Edits to a minibinder against a SLOG family protein

Target, a SLOG family protein from Enterobacteriaceae: MARWKISEPYRVGVSGSRYWDDYPLFEKRMNQMLHNLPHDKVHLIAGGARSGADLHVRRYAKDYGFKYTTFPADWDGPYRKGAGFRRNEWMGDVITHLVAFWDFKSPGTKHMIDIANREDKNIIVQVFRVFPQQTRQ

Starting binder, 83 residues: MKKLTIEERLLKEAKEWAKDLREAGFKIIAFPLIIGGTPVFLISVKISKNKNYYLLVTPDGFALLIKKKEYLKYKKKSKKEEL

The two are predicted to dock like this:
């Protein structure tokens, strides 16, 4: 059964740590990445988490009027702890571009980069180094 | 305050990438080259025993993830240009 029917030619996945919180930097890097792509041909894709890069994608898509789809992990489903990795596999089947905000620690972001780096994938991958926001006082 | 040259921006970004990668515990090999008139840094990042990431770092501070074949091709080309 086809769960994700996304017809736009530029399907831009975004991945990053849930602990990174810097929308101005996120906005700058997304604008840089998307500068030369036709706006109506772009579909933004993220995991749908309520923090970090996933939250920033939701705001960015709203602010700039991009089509936007989440691929949420089913944490209560059969994959339990692996639900986020399973979701990343589905994203890897759909995206043409990956923008990774990598803190060098996040296993989910590293997994998404690994998927995009597979020899059989033709995903254009841009990586930005970010500093995770630590637990607040 | 003066703007940094493209070479100065690249060196700053490459140093920051290298510093952050080493602090995260990765072993790296990095070298500069010119592609199409633009200075870049190639960084090989040892992720695990049999896995490396190959990053092409630009003066703008982002990195393109490239395949091993492309990295080796650019590495070979860089040596020829120095001769």
């Amino acid at each position: 059964m086809a769960r994700w029917k996304i017809s736009e030619p530029y399907r831009v996945g975004v991945s990053g740590s849930r602990y990174w919180d810097d929308y101005p930097l996120f906005e700058k890097r997304m604008n840089q990445m998307l500068h030369n792509l036709p706006h109506d041909k772009v579909h933004l894709i993220a995991g749908g988490a309520r923090s970090g890069a996933d939250l920033h994608v939701r705001r960015y898509a709203k602010d700039y009027g991009f089509k936007y789809t989440t691929f949420p992990a089913d944490w209560d489903g059969p994959y339990r702890k692996g639900a986020g990795f399973r979701r990343n596999e589905w994203m890897g089947d759909v995206i043409t571009h990956l923008v990774a905000f990598w803190d060098f620690k996040s296993p989910g972001t590293k997994h998404m980069i690994d998927i995009a780096n597979r020899e059989d994938k033709n995903i254009i991958v841009q990586v930005f180094r970010v500093f995770p926001q630590q637990t607040r006082q | 305050m003066k703007k940094l040259t493209i070479e100065e921006r690249l060196l700053k970004e490459a140093k920051e990438w290298a510093k952050d990668l080493r602090e995260a515990g990765f072993k790296i090999i990095a070298f500069p080259l010119i592609i199409g008139g633009t200075p870049v840094f190639l960084i090989s990042v040892k992720i695990s025993k049999n896995k490396n990431y190959y990053l092409l770092v630009t003066p703008d501070g982002f990195a393109l993830l490239i395949k091993k074949k492309e990295y080796l091709k650019y590495k070979k080309k860089s040596k020829k240009e120095e001769l």

The site combined a target strand (I124 to R129), a helical face bearing K110, I113, D114 and N117, and the aromatic residues W102 and F104. In the starting binder, strand 4 paired with the target strand through the backbones of A63 and L65. Helix 1 lay against target F104 and R129, and strand 3 met the helical face.

All structures and binding outcomes here were predicted by computation, and none was measured. Each design was built on and compared with the best so far, called the reference. Edits always refer to the binder.

Design 1. Carrying E16V+K67A, the modelled complex appeared less stable than the reference, the starting binder. In helix 1, valine replaced a salt bridge to target R129 with packing. Loop residue K67 had hydrogen-bonded to the backbone of target N117 and R118, whereas alanine only grazed E119. Either edit could have been responsible, and neither was kept.

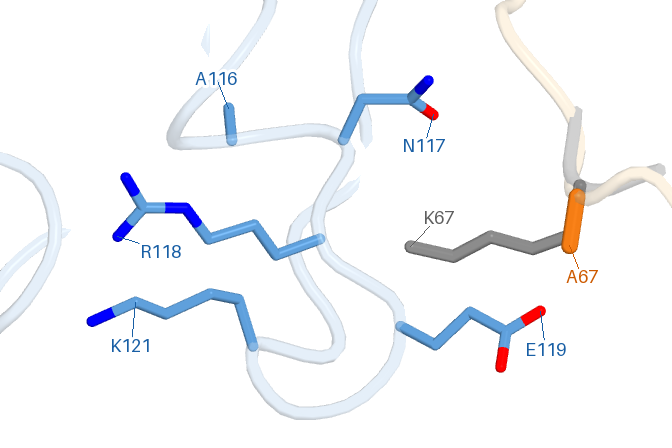
K67A near target N117, R118 and E119, with the old side chain in gray, the new one in orange and target residues in blue. Only one of the repeated predictions is pictured each time, with dashes for its possible hydrogen bonds; the text goes by what most predictions agree on, which may be fewer bonds.

Design 2. The Y53N+L64N variant was predicted to bind far more weakly than the reference, and no reliable pose was found. Y53, in strand 3, had rested on target W102, I113 and D114 and hydrogen-bonded to D114, while L64 in strand 4 made only marginal contact. Losing the aromatic ring was the likelier cause, although the edits were not separated.

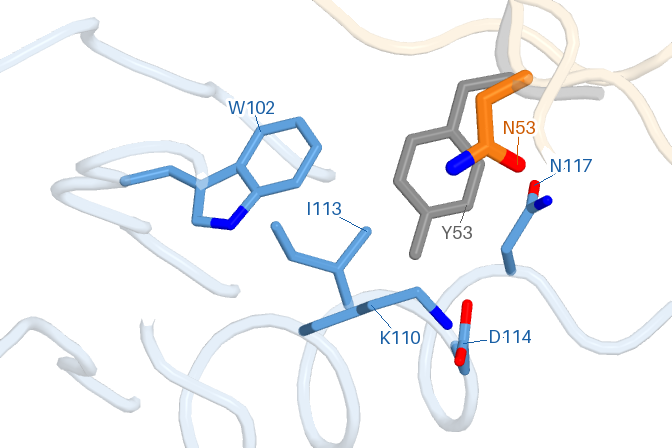
Y53N, overlaid on the earlier pose, with target W102, I113 and D114.

Design 3. W17E was computed to destabilize the complex severely, again leaving no dependable pose. From helix 1, the tryptophan had lain against target F104, V127, F128 and R129. A small, charged glutamate presumably could not cover this largely nonpolar patch.

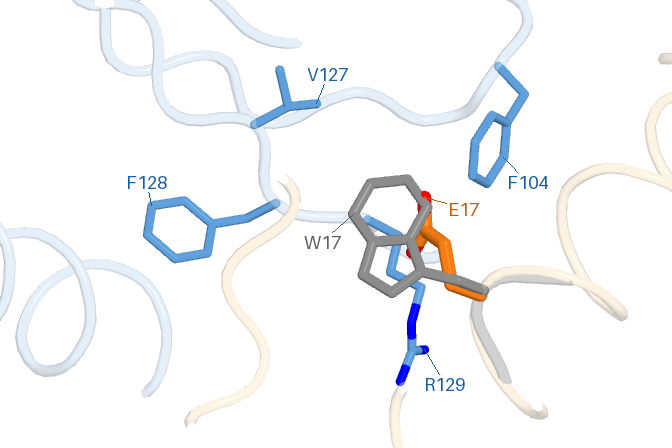
W17E, overlaid on the earlier pose, with target F104, V127, F128 and R129.

Design 4. Following E16L+D60E, the binder was predicted to bind more strongly, and this design became the reference. Leucine traded the salt bridge to target R129 for packing, and loop position 60 kept its backbone hydrogen bond to target R29. Leucine may suit the arginine's aliphatic stem and favors a helix more than the valine of design 1, but the gain could not be assigned to either edit.

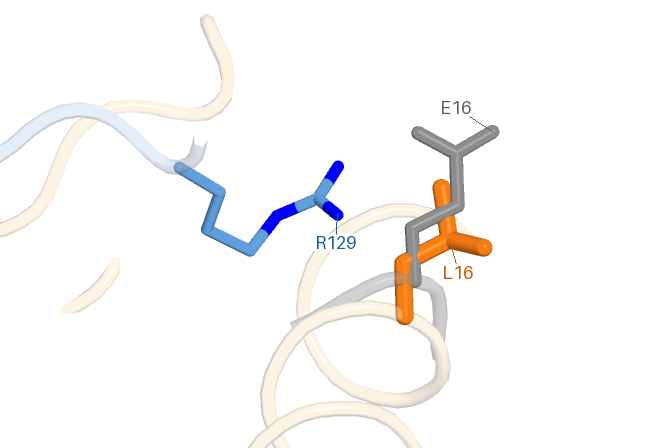
E16L beside target R129.

Design 5. With E60M+A63V, the complex appeared less stable in the model. Methionine lost the backbone hydrogen bond to target R29 and hardly reached that residue. Valine preserved the strand pairing with target V127, and binder F62 gained contact with target Q32. The lost bond or the added bulk at 63 may have been the cost.

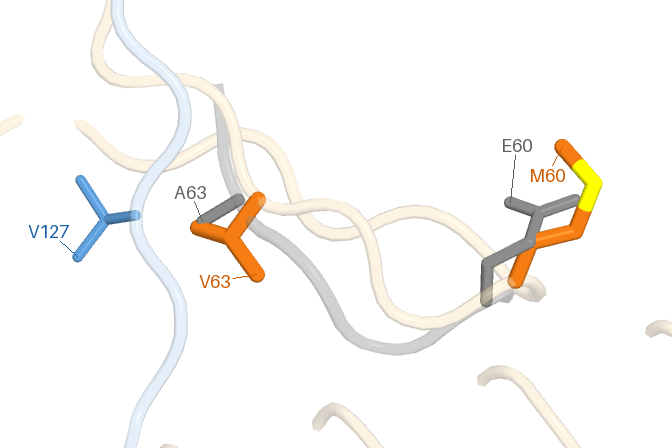
A63V and E60M, with target V127.

Design 6. Against the reference, the L65H variant was expected to bind much more weakly. Histidine retained this strand 4 position's packing on target I113, N117 and V125 and its backbone pairing with V125, and even added a hydrogen bond to N117. The contacts therefore did not explain the drop, though a polar ring may sit poorly between isoleucine and valine.

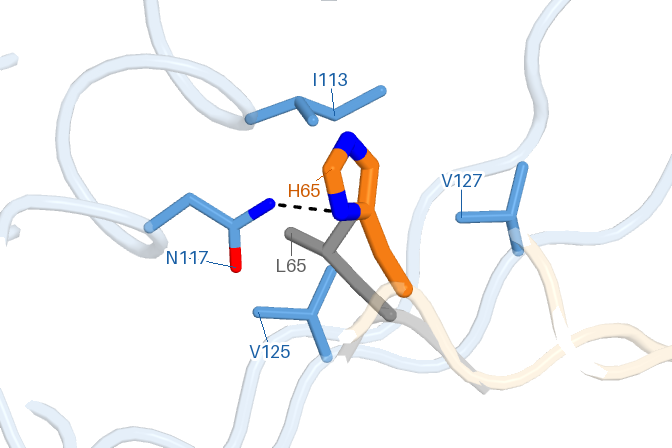
L65H among target I113, N117, V125 and V127.

Design 7. The predicted effect of F26L+E60A was to destabilize the complex. Loop residue F26 had leaned on target W102, whereas leucine made no lasting contact. Alanine at 60 kept the backbone bond to target R29. This pointed toward the lost aromatic contact, without excluding a role for the glutamate side chain.

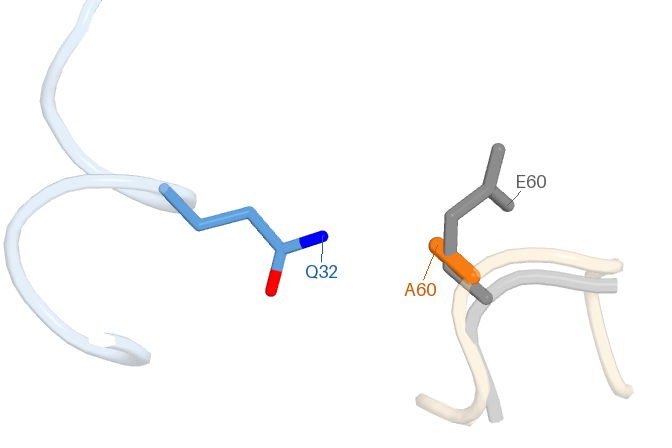
E60A near target Q32.

Design 8. After E13F, predicted binding was weaker. The helix 1 glutamate had formed a salt bridge with target R129, and phenylalanine found no steady partner. An acid probably suited this spot near the arginine better than an unengaged hydrophobic ring.

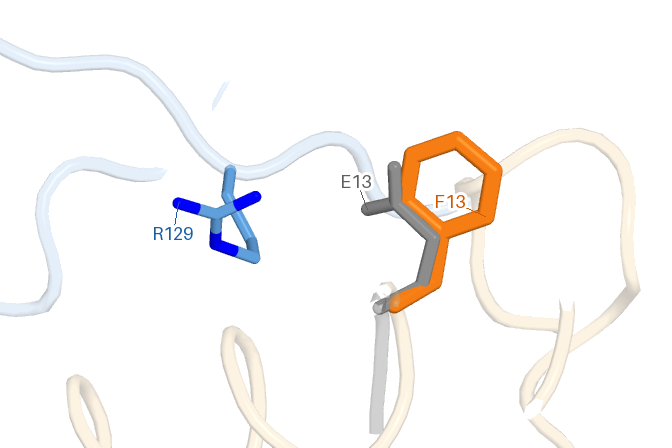
E13F near target R129.

Design 9. Carrying I47V, the modelled complex appeared about as stable as the reference, which was retained. Both side chains, in strand 2, only brushed target K110, so removing a methyl group changed little at the interface.

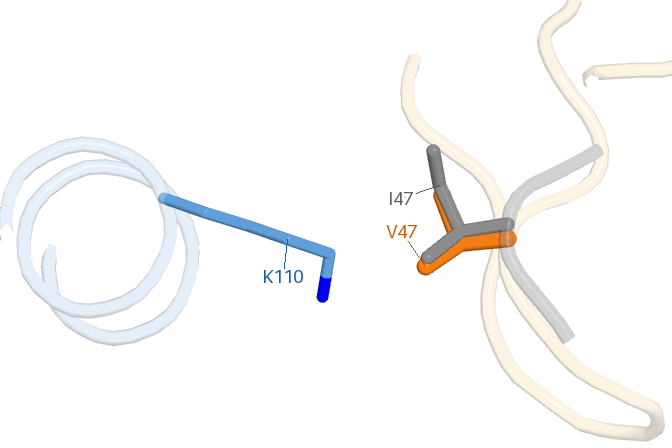
I47V near target K110.

Design 10. The Y53W variant was predicted to bind more tightly and became the reference. Tryptophan kept tyrosine's packing on target W102, I113 and D114 and a hydrogen bond to D114, while exchanging a bond to the K110 backbone for packing on that residue. Binder F26 also reached target K110. Binder A24 lost its packing on target F104, and binder K51 no longer lay close to the like charge of K110. The larger ring probably filled this site more fully while still offering a hydrogen-bond donor.

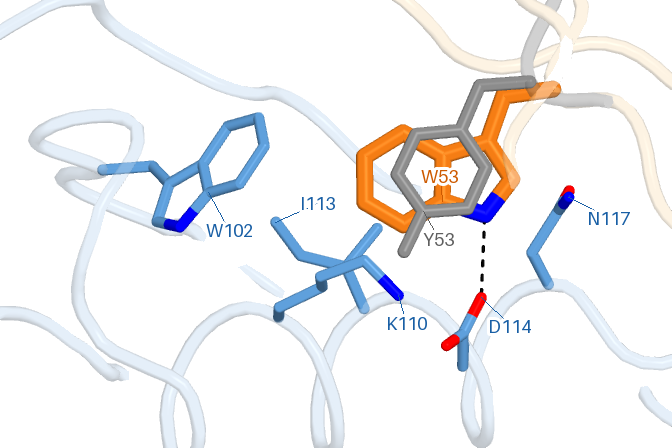
Y53W among target W102, K110, I113, D114 and N117.

Design 11. L65N destabilized the modelled complex. Asparagine kept the backbone pairing with target V125 and hydrogen-bonded to N117, but lost contact with I113. Together with design 6, this suggested that a polar bond to N117 was a poor exchange for a nonpolar side chain.

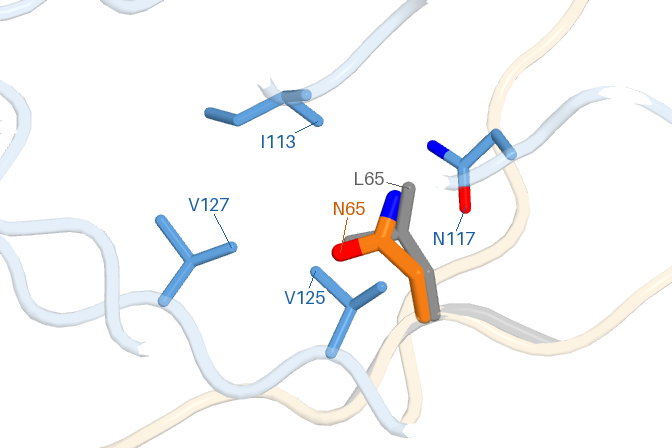
L65N among target I113, N117, V125 and V127.

Design 12. Following K46N+L72K, the binder was expected to bind about as strongly as before, and the edits were not kept. Neither position, in strand 2 and helix 2 respectively, made sustained contact with the target before or after.

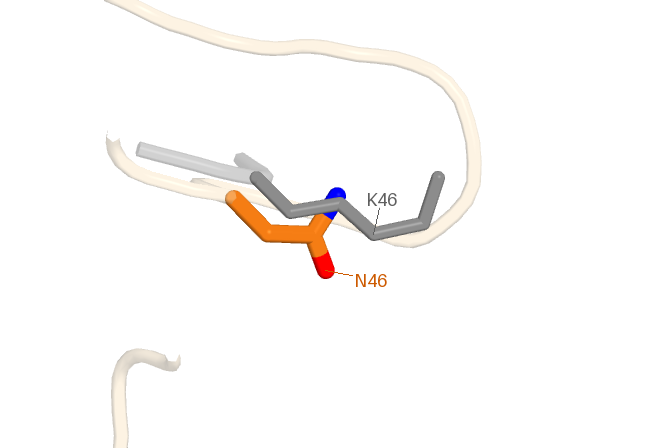
K46N, with no target residue near enough to be drawn.

Design 13. With F62N, the complex appeared as stable as the reference in the prediction. In strand 4, phenylalanine had packed against target Q126 and F128. Asparagine hydrogen-bonded to Q126 and still touched F128, which binder W17 now contacted too. These contacts may have offset the missing ring, but the reference stood.

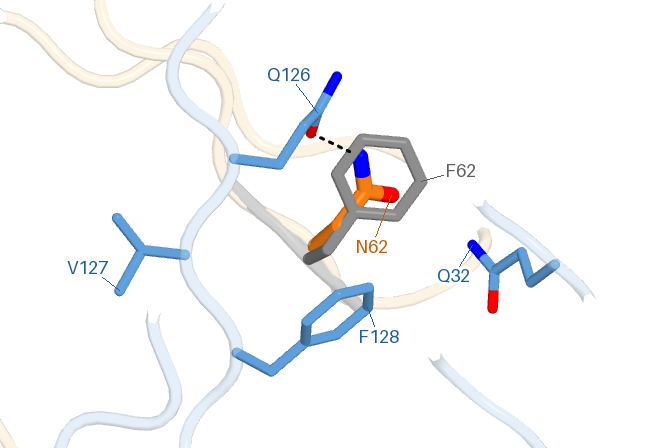
F62N beside target Q126 and F128.

Design 14. The L64A variant and the reference were predicted to bind about equally. Leucine had only skimmed target I124, V125 and Q126, and alanine still skimmed the latter two. This side chain seemed to contribute little, which further implicated position 53 in design 2.

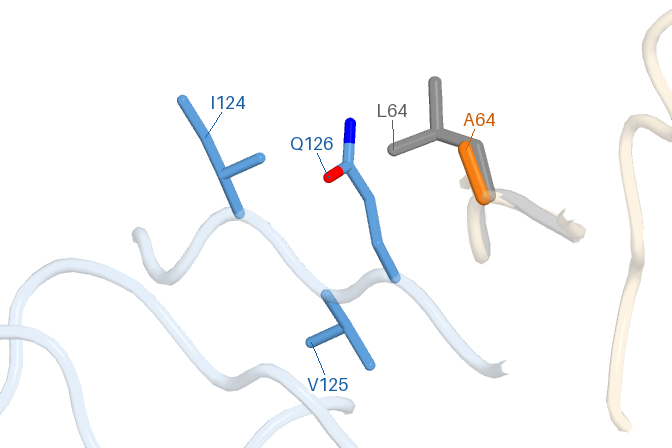
L64A beside target I124, V125 and Q126.

Design 15. L10A+K51N left the computed stability essentially unchanged and was not adopted. Position 10 in helix 1 had no steady contact in either form. In strand 3, asparagine replaced the salt bridge to target D114 with hydrogen bonds to D114 and N117. Binder N52 and W53 gained contact with target N117, and binder L65 shifted from target I113 to A116. Binder E13 lost its salt bridge to target R129, so that bridge alone may not explain design 8.

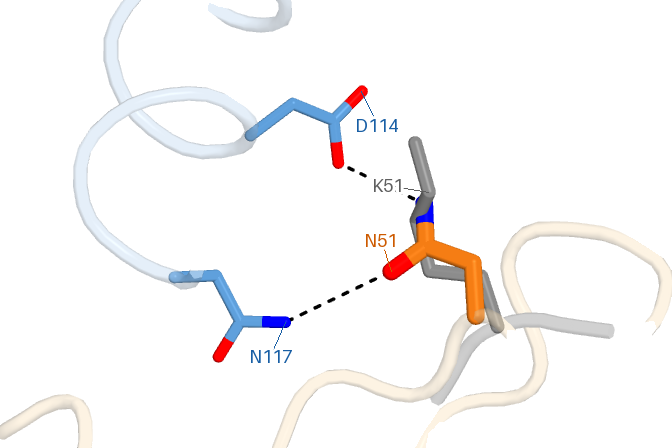
K51N with target D114 and N117.

Design 16. After L64I, predicted binding was about as strong as before. Isoleucine made only glancing contact with target V125 and Q126, consistent with a tolerant position, and leucine was retained.

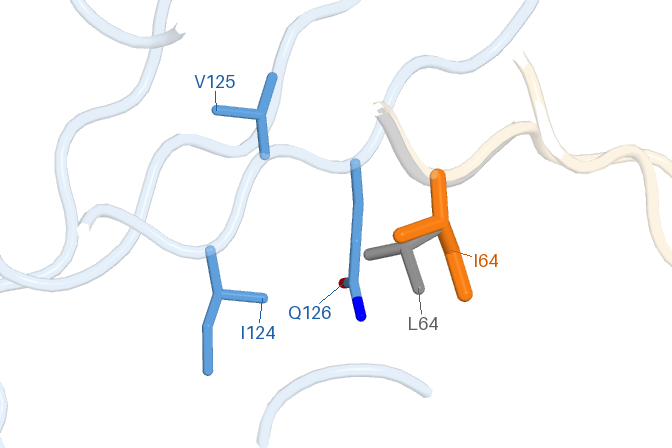
L64I beside target I124, V125 and Q126.

Design 17. Carrying F62M+K67Y, the modelled complex appeared about as stable as the reference and did not replace it. Methionine preserved the packing on target Q126 and F128, and binder W17 gained contact with F128. Tyrosine gave up lysine's hydrogen bonds to the backbone of target N117, R118 and K121 and rested against E119. Those bonds thus seemed replaceable, at least in this combination.

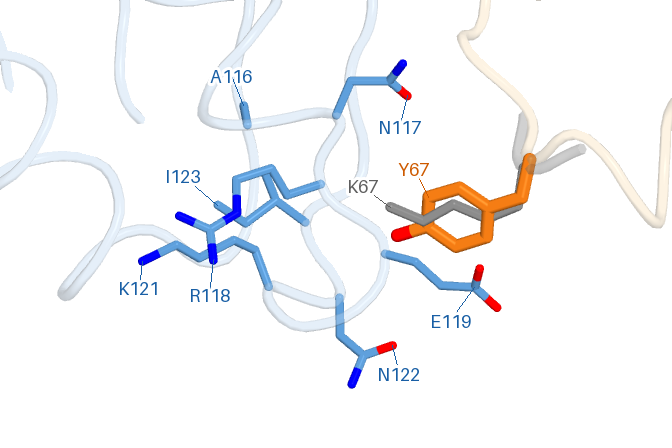
K67Y near target N117, R118, E119 and K121.

Design 18. The A24Q+I66Q variant was predicted to bind more weakly than the reference. In helix 1, glutamine packed against target F104 and K105, where alanine had scarcely touched F104. Loop position 66 stayed in marginal contact with target N117. Binder N52 and K67 gained hydrogen bonds involving target N117 and A116, respectively. These added contacts did not account for the decline.

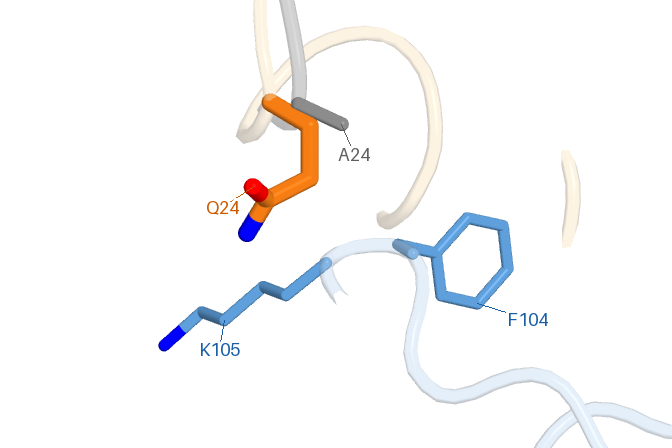
A24Q beside target F104 and K105.

The best overall was design 10, which carried E16L+D60E+Y53W and had a confidently predicted interface: MKKLTIEERLLKEAKLWAKDLREAGFKIIAFPLIIGGTPVFLISVKISKNKNWYLLVTPEGFALLIKKKEYLKYKKKSKKEEL

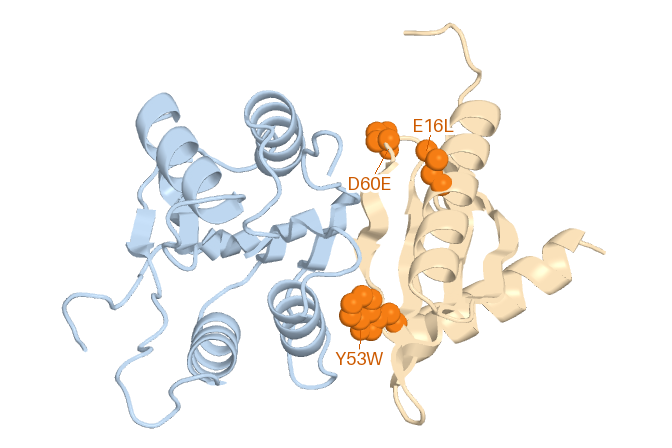
The final complex, with the target in pale blue, the binder in pale orange and the side chains changed from the start as orange spheres.

The predictions favored large aromatic side chains on either side of a paired strand. Binder W17 covered target F104, V127 and R129, and position 53 did better with tryptophan than tyrosine against target W102, K110, I113 and D114. Binder A63 and L65 supplied the backbone pairing, with leucine preferred at 65 beside target I113 and V125. Around target R129, the best design placed acids at 13 and 20 and leucine at 16, although L16 was favored only jointly with E60. Binder F26 on target W102 also appeared worth keeping, on evidence from a paired edit.

Positions 47, 62 and 64 tolerated the substitutions tried, as did 10, 46, 51 and 72 in pairs. The predictions argued against glutamate at 17, a small polar residue at 53 (tested only with L64N), phenylalanine at 13, and polar side chains at 65, even those that added a hydrogen bond.